Student: A glutamate sits on a strand of our target, a RidA family protein from Anaerovibrio, next to a helix bearing hydrophobic side chains.

The target sequence: VHHETGAPLADNITQQTLDALHNVELVLNAAGLKKENVIMCHVYIPNVEYWDEVNAAYAKFFGDHKPARVVVPSRELHGGALVEIEAMAEIPNNK

The starting 67-residue minibinder: RSYTIRVVGRDPDEFELSGYDPDEDEPVVSTFDEDDLKDELARFVQFLERKADDSDSLRLRIALRAQ

Co-folded model of the target and the binder:
């Protein structure tokens, strides 16, 4: 994965999904969180044909933790990306 | 009430953080690079922890791109 470009090869949706999720994990870790804190993701794909591969990569990444997933077929993504991911995580409220 | 910190990737390795502060009447927005991300997130979390009570939830929303 090239952090500066952010784009894997154009026709490898599985690796792009894993790379996007790993980038989300970098931000989670910076906040002191882990993938287990994620409660939901929106996953944007430019073509519904990618549905099954994206879902498989997503399940592989999260393993036994199964946050809610909303896959959104959308139009053109930035930079020609095949997938973009928006994640929502819970930050513990220790009051 | 839910308080949310938003993290948006704007360029490779550049991040925009925002969080709502109802006492300020406008969102708090900062932009910085990946090296500063941990410290800036800690500051936003601490700010919201002072505002939230035990019934509030705190959330982190991460988007690689803003729509």
């Amino acid at each position: 994965v090239h952090h500066e470009t952010g784009a894997p090869l154009a026709d490898n949706i599985t690796q792009q999904t894993l790379d996007a999720l790993h980038n989300v994990e970098l931000v989670l870790n910076a906040a002191g969180l882990k993938k287990e804190n994620v409660i939901m993701c929106h996953v944007y794909i430019p073509n519904v044909e990618y549905w099954d591969e994206v879902n498989a990569a997503y399940a592989k990444f999260f393993g036994d933790h199964k946050p809610a997933r909303v896959v959104v077929p959308s139009r053109e993504l930035h930079g020609g990306a095949l997938v973009e991911i928006e994640a929502m995580a819970e930050i513990p409220n220790n009051k | 009430r839910s308080y949310t910190i938003r993290v948006v990737g704007r360029d490779p390795d550049e991040f925009e953080l925002s969080g709502y502060d109802p006492d300020e009447d406008e969102p708090v927005v900062s932009t910085f690079d990946e090296d500063d991300l941990k410290d800036e997130l800690a500051r936003f979390v601490q700010f919201l922890e002072r505002k939230a009570d035990d019934s509030d939830s705190l959330r982190l929303r991460i988007a690689l791109r803003a729509q």

How does the binder meet that glutamate?

Tutor: Target E86 forms a salt bridge with binder R61. The binder's fourth strand pairs with that target strand, while its helix and the following loop reach the target's helix and tail. These structures, and every effect on binding we discuss, are computed rather than measured.

Student: Take the binder's fourth-strand changes L58I, R59L and L64A. On the target, L58 touches I91 and N93, R59 touches I39 and M88, and L64 touches N23.

Tutor: Predicted affinity is about the same, so the starting design stays. A64 still meets N23 and gains a backbone hydrogen bond with target I85, while L59 moves to target E90. Gains and losses may cancel.

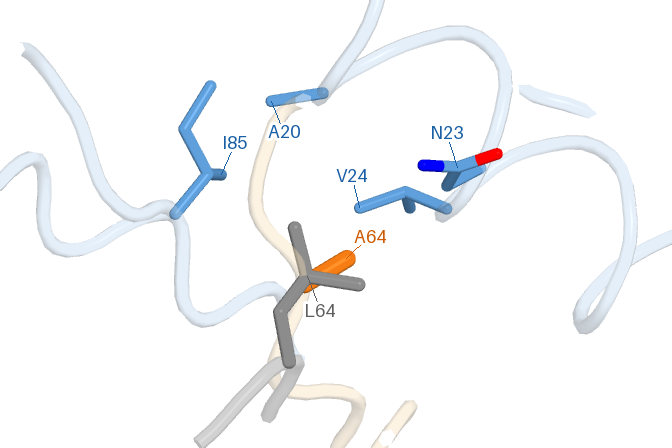
L64A beside target N23 and I85, with the old side chain gray, the new one orange and target residues blue. Here and below, any dashes link polar atoms that lie close in one sampled model; only those that persist from model to model count as bonds in the text.

Student: What about D56I, R59I and R61T? Besides the two arginines, this replaces a loop residue whose backbone bonds to target N93.

Tutor: Predicted binding is weaker. T61 cannot form the salt bridge, though binder R6 supplies one. The loop loses contacts with target N93 and K95, which may matter more.

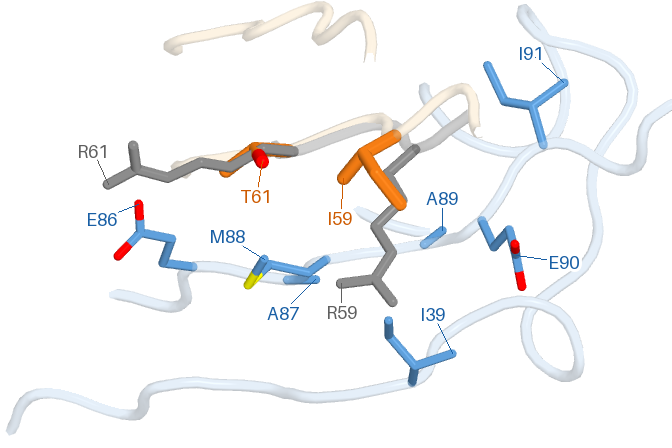
R59I and R61T near target E86, M88 and E90.

Student: And L41A, E49K and A63L? The originals meet target A30 and A31, K95, and E86, respectively.

Tutor: Predicted affinity decreases. K49 bonds to the backbone of target P92, but A41 reaches only A31, perhaps loosening the fit between the helices.

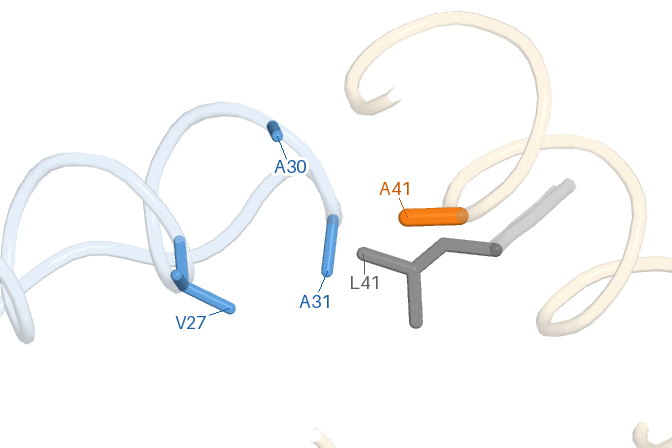
L41A facing target V27, A30 and A31.

Student: How do P12N, D56P and L58M fare? P12 has no steady partner, while D56 and L58 hold target N93 and I91.

Tutor: They are expected to reduce affinity greatly, and no reliable binding arrangement emerges. Proline restricts the backbone and might distort the loop, but its effect isn't isolated.

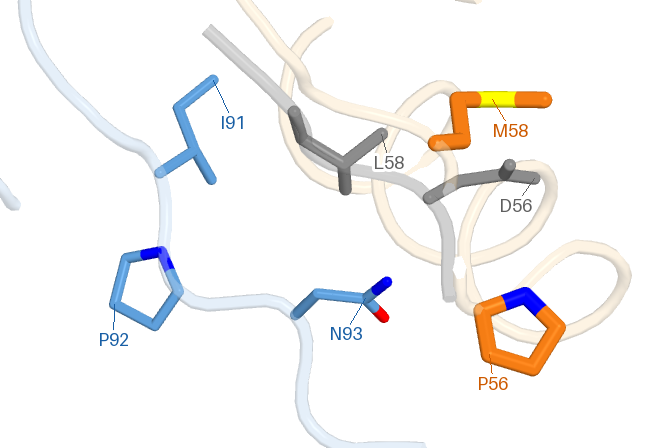
L58M and D56P overlaid on the earlier pose, near target I91 and N93.

Student: Consider R50D, A52D, D54E and D56S, at positions facing target K95 and N93.

Tutor: Predicted binding is far weaker, and the binder's placement is uncertain. Several original bonds here use the backbone, so an altered loop shape could be responsible.

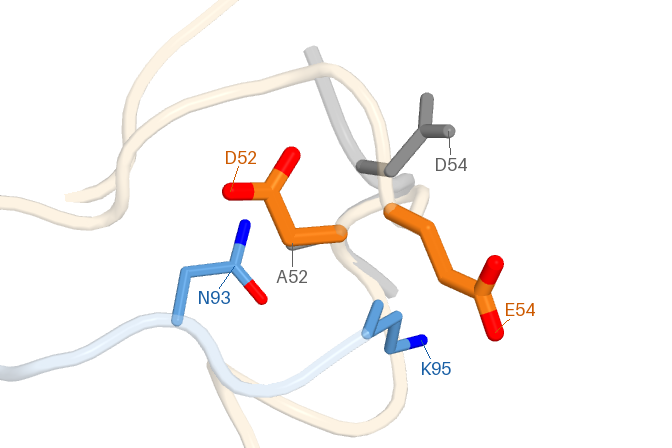
D54E and A52D overlaid on the earlier pose, near target N93 and K95.

Student: What of K38R, R50F and A63G? K38 rests on target A30, R50 grazes K95, and A63 meets E86.

Tutor: The predicted effect is roughly neutral, so the starting design remains. R38 bonds to the backbone of target N29 and F50's backbone to K95, possibly offsetting the packing that glycine gives up.

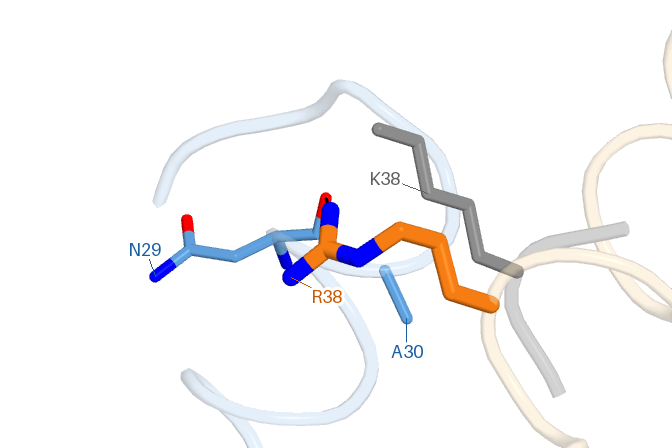
K38R beside target N29 and A30.

Student: And K38E, L60V, I62M and A63S? L60 lies against target L33 and I91, and I62 against target V24, V27 and L28.

Tutor: Predicted affinity decreases sharply, with no dependable pose. Reshaping two hydrophobic side chains may spoil their fit, though any of the four changes could contribute.

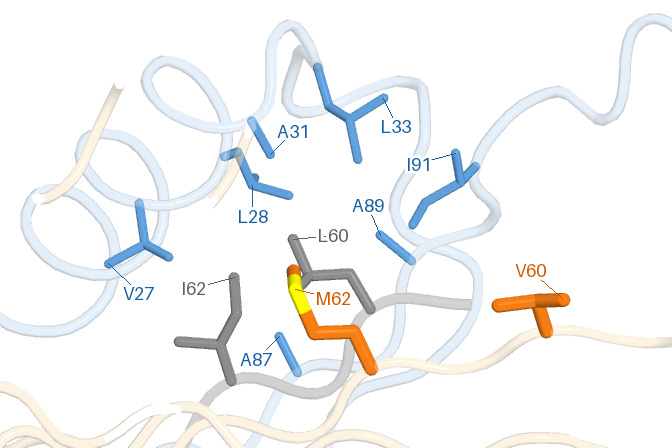
I62M and L60V overlaid on the earlier pose, near target V27, L28 and L33.

Student: What about L58I, R61V and A63R? L58 meets target I91, R61 bridges to E86, and A63 also touches E86.

Tutor: This variant is expected to enhance affinity and becomes the best design so far. R63 reaches target Y44 and forms a salt bridge with target E84, while binder R6 takes over the E86 bridge. I58 keeps I91, and V61 lies on target E86 and M88. Pairing both glutamates with arginines plausibly helps, and isoleucine and valine suit strands.

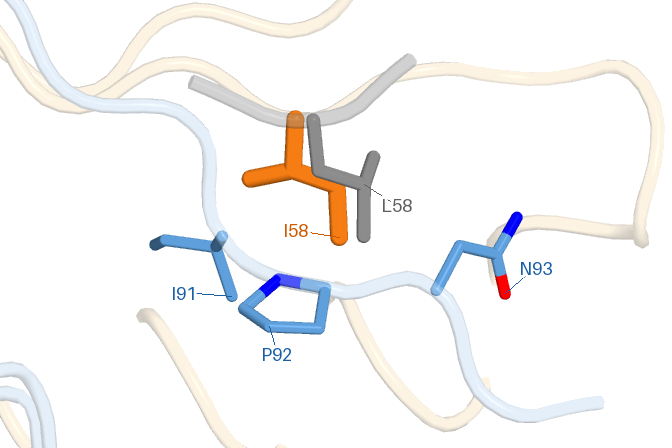
L58I beside target I91, P92 and N93.

Student: Building on that, what do E34L, S57D and L64I do? E34 grazes target H3 and L26, S57 grazes E90, and L64 touches N23 and V24 while pairing with I85.

Tutor: The predicted effect is negative. The pose shifts, with I64 pairing with target A87 instead, and loop bonds to the target's tail disappear. The strand seems to slip out of register.

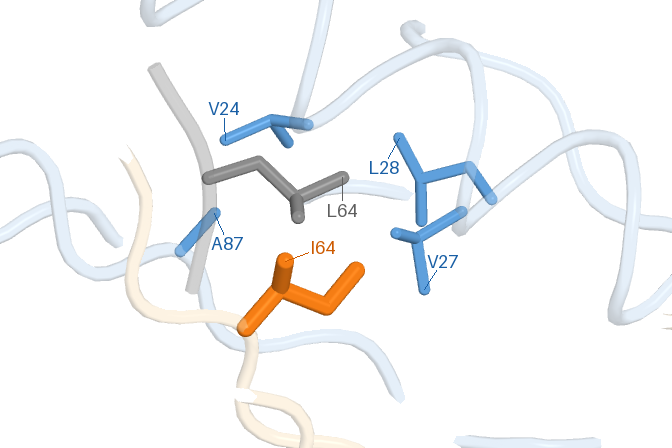
L64I near target V24, V27, L28 and A87, with the old binder overlaid on the new pose.

Student: And V7H, R63H and L64D? The originals touch target V27, the two glutamates, and N23 and V24, respectively.

Tutor: Predicted binding is much weaker. H7 leaves V27, H63 trades the E84 salt bridge for a hydrogen bond, and D64 keeps only its backbone pairing. Polar groups probably suit those target valines poorly.

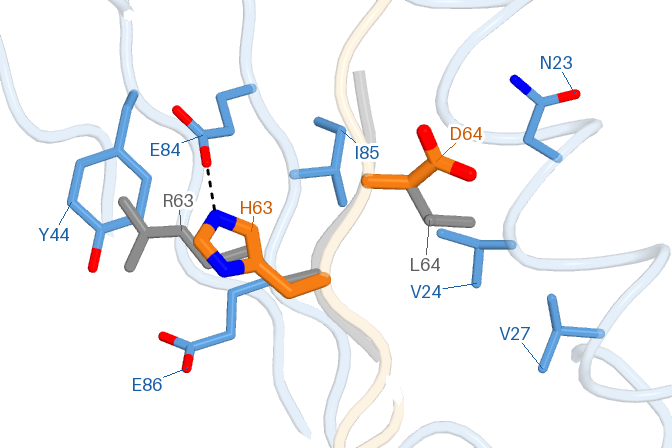
L64D and R63H near target V24, Y44 and E84.

Student: What about E49K, A52K and A66V? E49 grazes the target's tail, A52's backbone bonds to K95, and A66 meets target Q16 and N23.

Tutor: Predicted affinity decreases greatly. V66 packs more widely and K52 bonds to target N93, but binder D53 and D56 lose their backbone bonds to N93. Those losses may outweigh the gains.

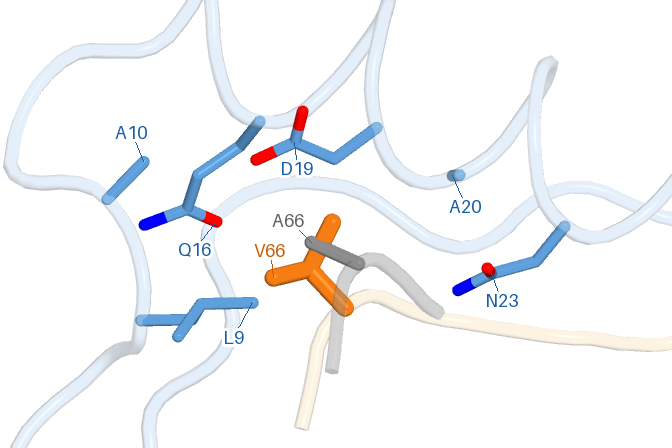
A66V among target L9, Q16, D19 and A20.

Student: Take E34A, I58T and I62L. E34 makes only glancing contact, while the isoleucines cover target I91 and the patch around V27.

Tutor: The predicted effect is strongly negative, leaving no trustworthy pose. Threonine adds polarity and leucine branches differently, so either might disturb the hydrophobic fit.

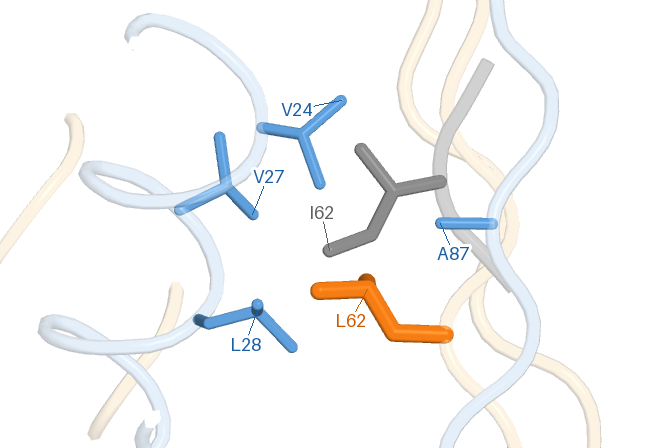
I62L overlaid on the earlier pose, facing target V24, V27 and L28.

Student: And I5V, I62Y and A66L? I5 grazes target I91, I62 covers that same patch, and A66 meets Q16 and N23.

Tutor: They are expected to reduce affinity substantially. Y62 misses target L28, L66 has no steady contact, and binder L64 loses its packing. Tyrosine may be too bulky here.

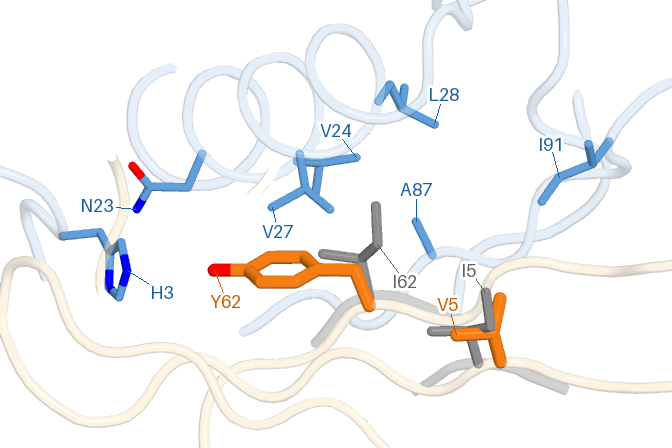
I62Y and I5V with target V24, V27, L28 and I91.

Student: How about L41V, E49Q, D54E and R59L? L41 touches target A30 and A31, the two acids graze the tail, and R59 rests on target M88.

Tutor: Predicted affinity increases, making this the best design so far. V41 keeps both alanines, Q49 hydrogen-bonds with target P92 and K95, and E54 lies against K95, while L59 makes little contact. A firmer hold on the tail is a plausible reason.

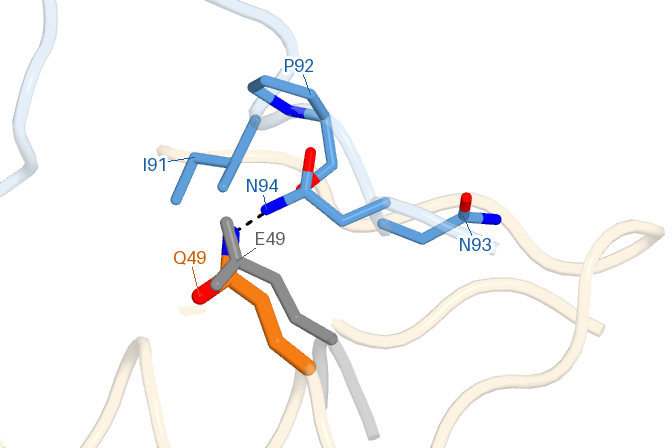
E49Q beside target I91, P92, N93 and N94.

Student: From there, what about G9K, A42S and D56G? G9 has no steady partner, A42 grazes target A30, and D56's backbone bonds to target N93.

Tutor: Predicted binding is stronger, and all three changes carry forward. K9 and S42 only brush the target, and G56 keeps the same bond, so their contacts explain little. Elsewhere, binder F15, L64 and A66 gain packing against the target helix.

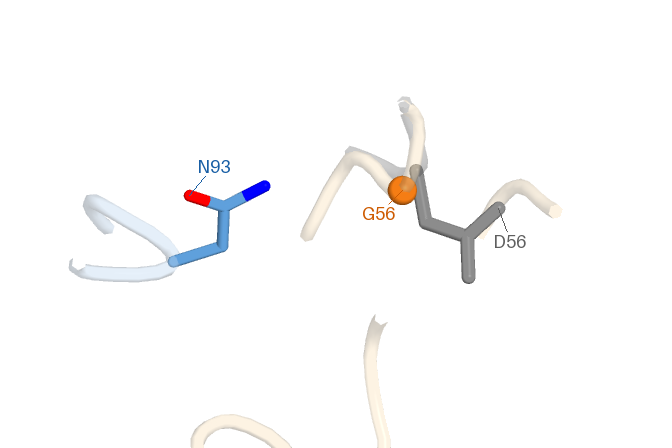
D56G next to target N93.

Student: And K9F, D11S and Q49F? K9 brushes target N23, D11 has no steady contact, and Q49 bonds to target P92 and K95.

Tutor: Predicted affinity decreases steeply. F9 meets target H3, and F49 lies against the tail without glutamine's hydrogen bonds. Packing may be a poor substitute for those bonds.

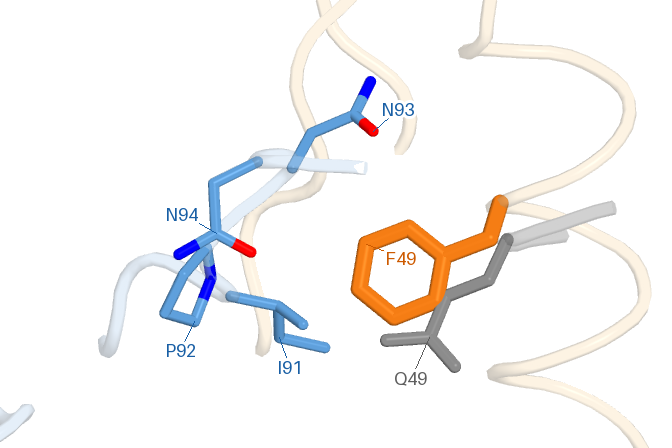
Q49F beside target I91, P92 and N93.

Student: What of L37A, R50K, I58L and I62E? L37 touches target L26 and V27, R50's backbone bonds to K95, and the isoleucines pair with target I91 and A87.

Tutor: Predicted binding is far weaker. A37, K50 and L58 lose steady contact, and E62 scarcely reaches the target. The cost of burying a charge against the hydrophobic patch probably contributes.

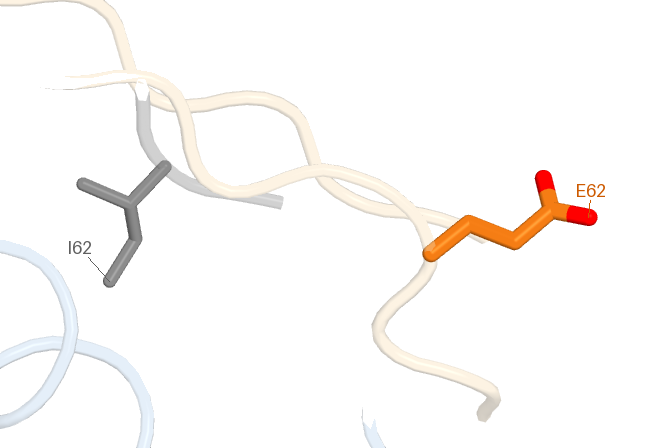
I62E, with the old binder overlaid on the new pose and no target residue close enough to draw.

Student: Consider G56H, I58V, R65E and Q67L. G56 and I58 hold target N93 and I91, R65 bridges to target E84, and Q67 grazes L9 and N23.

Tutor: The predicted effect is large and negative. L67 meets target A81, but H56 loses the N93 bond, E65 loses the bridge, and binder R63 loses packing too. Repulsion between E65 and target E84 is a likely factor.

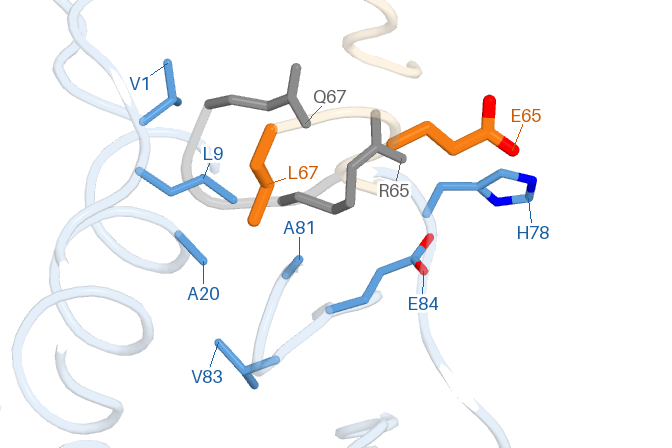
Q67L and R65E near target H78, A81 and E84.

Student: And L59E, R63Y and Q67L? L59 now rests on target M88, R63 engages target Y44, E84 and E86, and Q67 makes only light contact.

Tutor: This variant is expected to reduce affinity greatly. L67's backbone bonds to target N23, but E59 leaves M88, Y63 only grazes E86, and bonds to target K95 vanish. Removing a positive charge and adding a negative one probably suits this acidic strand poorly.

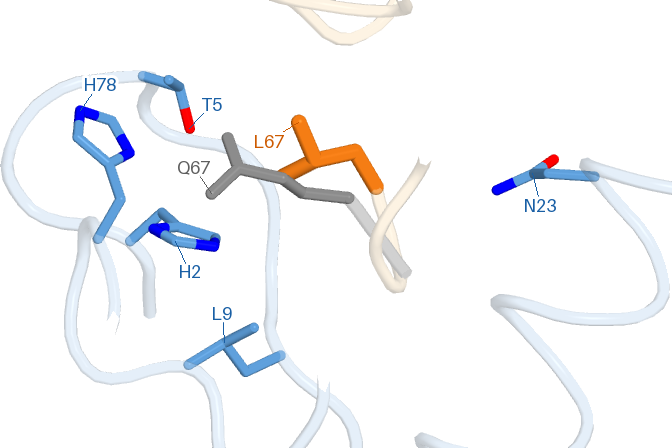
Q67L near target L9, N23 and H78.

Student: Which design is best overall?

Tutor: The one combining G9K, L41V, A42S, E49Q, D54E, D56G, L58I, R59L, R61V and A63R, whose predicted binding is far stronger than the starting design's.

Its sequence: RSYTIRVVKRDPDEFELSGYDPDEDEPVVSTFDEDDLKDEVSRFVQFLQRKADESGSILLVIRLRAQ

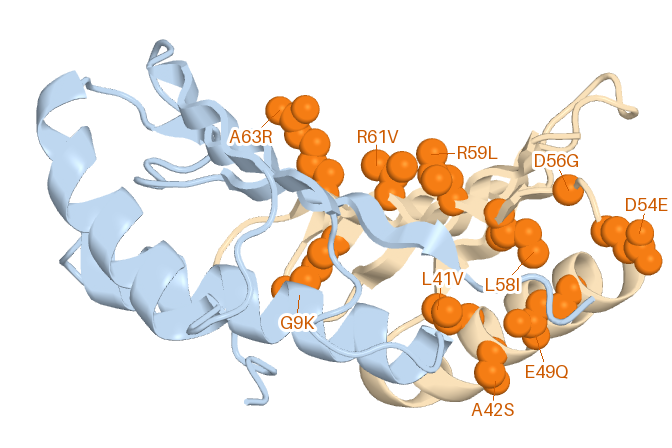
The final complex, with the target pale blue, the binder pale orange and side chains that differ from the start as orange spheres.

Student: So what does this target want from a binder?

Tutor: The predictions favor a strand whose positions 58, 60, 62 and 64 pair with the backbone of target I91, A89, A87 and I85. Their side chains should be hydrophobic, notably isoleucine at 62 against target V24, V27 and L28, with binder V7, L37, V41 and V45 packing alongside. They also favor arginines at 6, 63 and 65 for target E86 and E84, and glutamine at 49 plus a loop whose backbone bonds to the tail.

Because the changes come in groups, individual roles remain inferences. Still, the predictions argue against replacing I62, putting acids at 62, 64 or 65, or sacrificing the loop's bonds to target N93 and K95.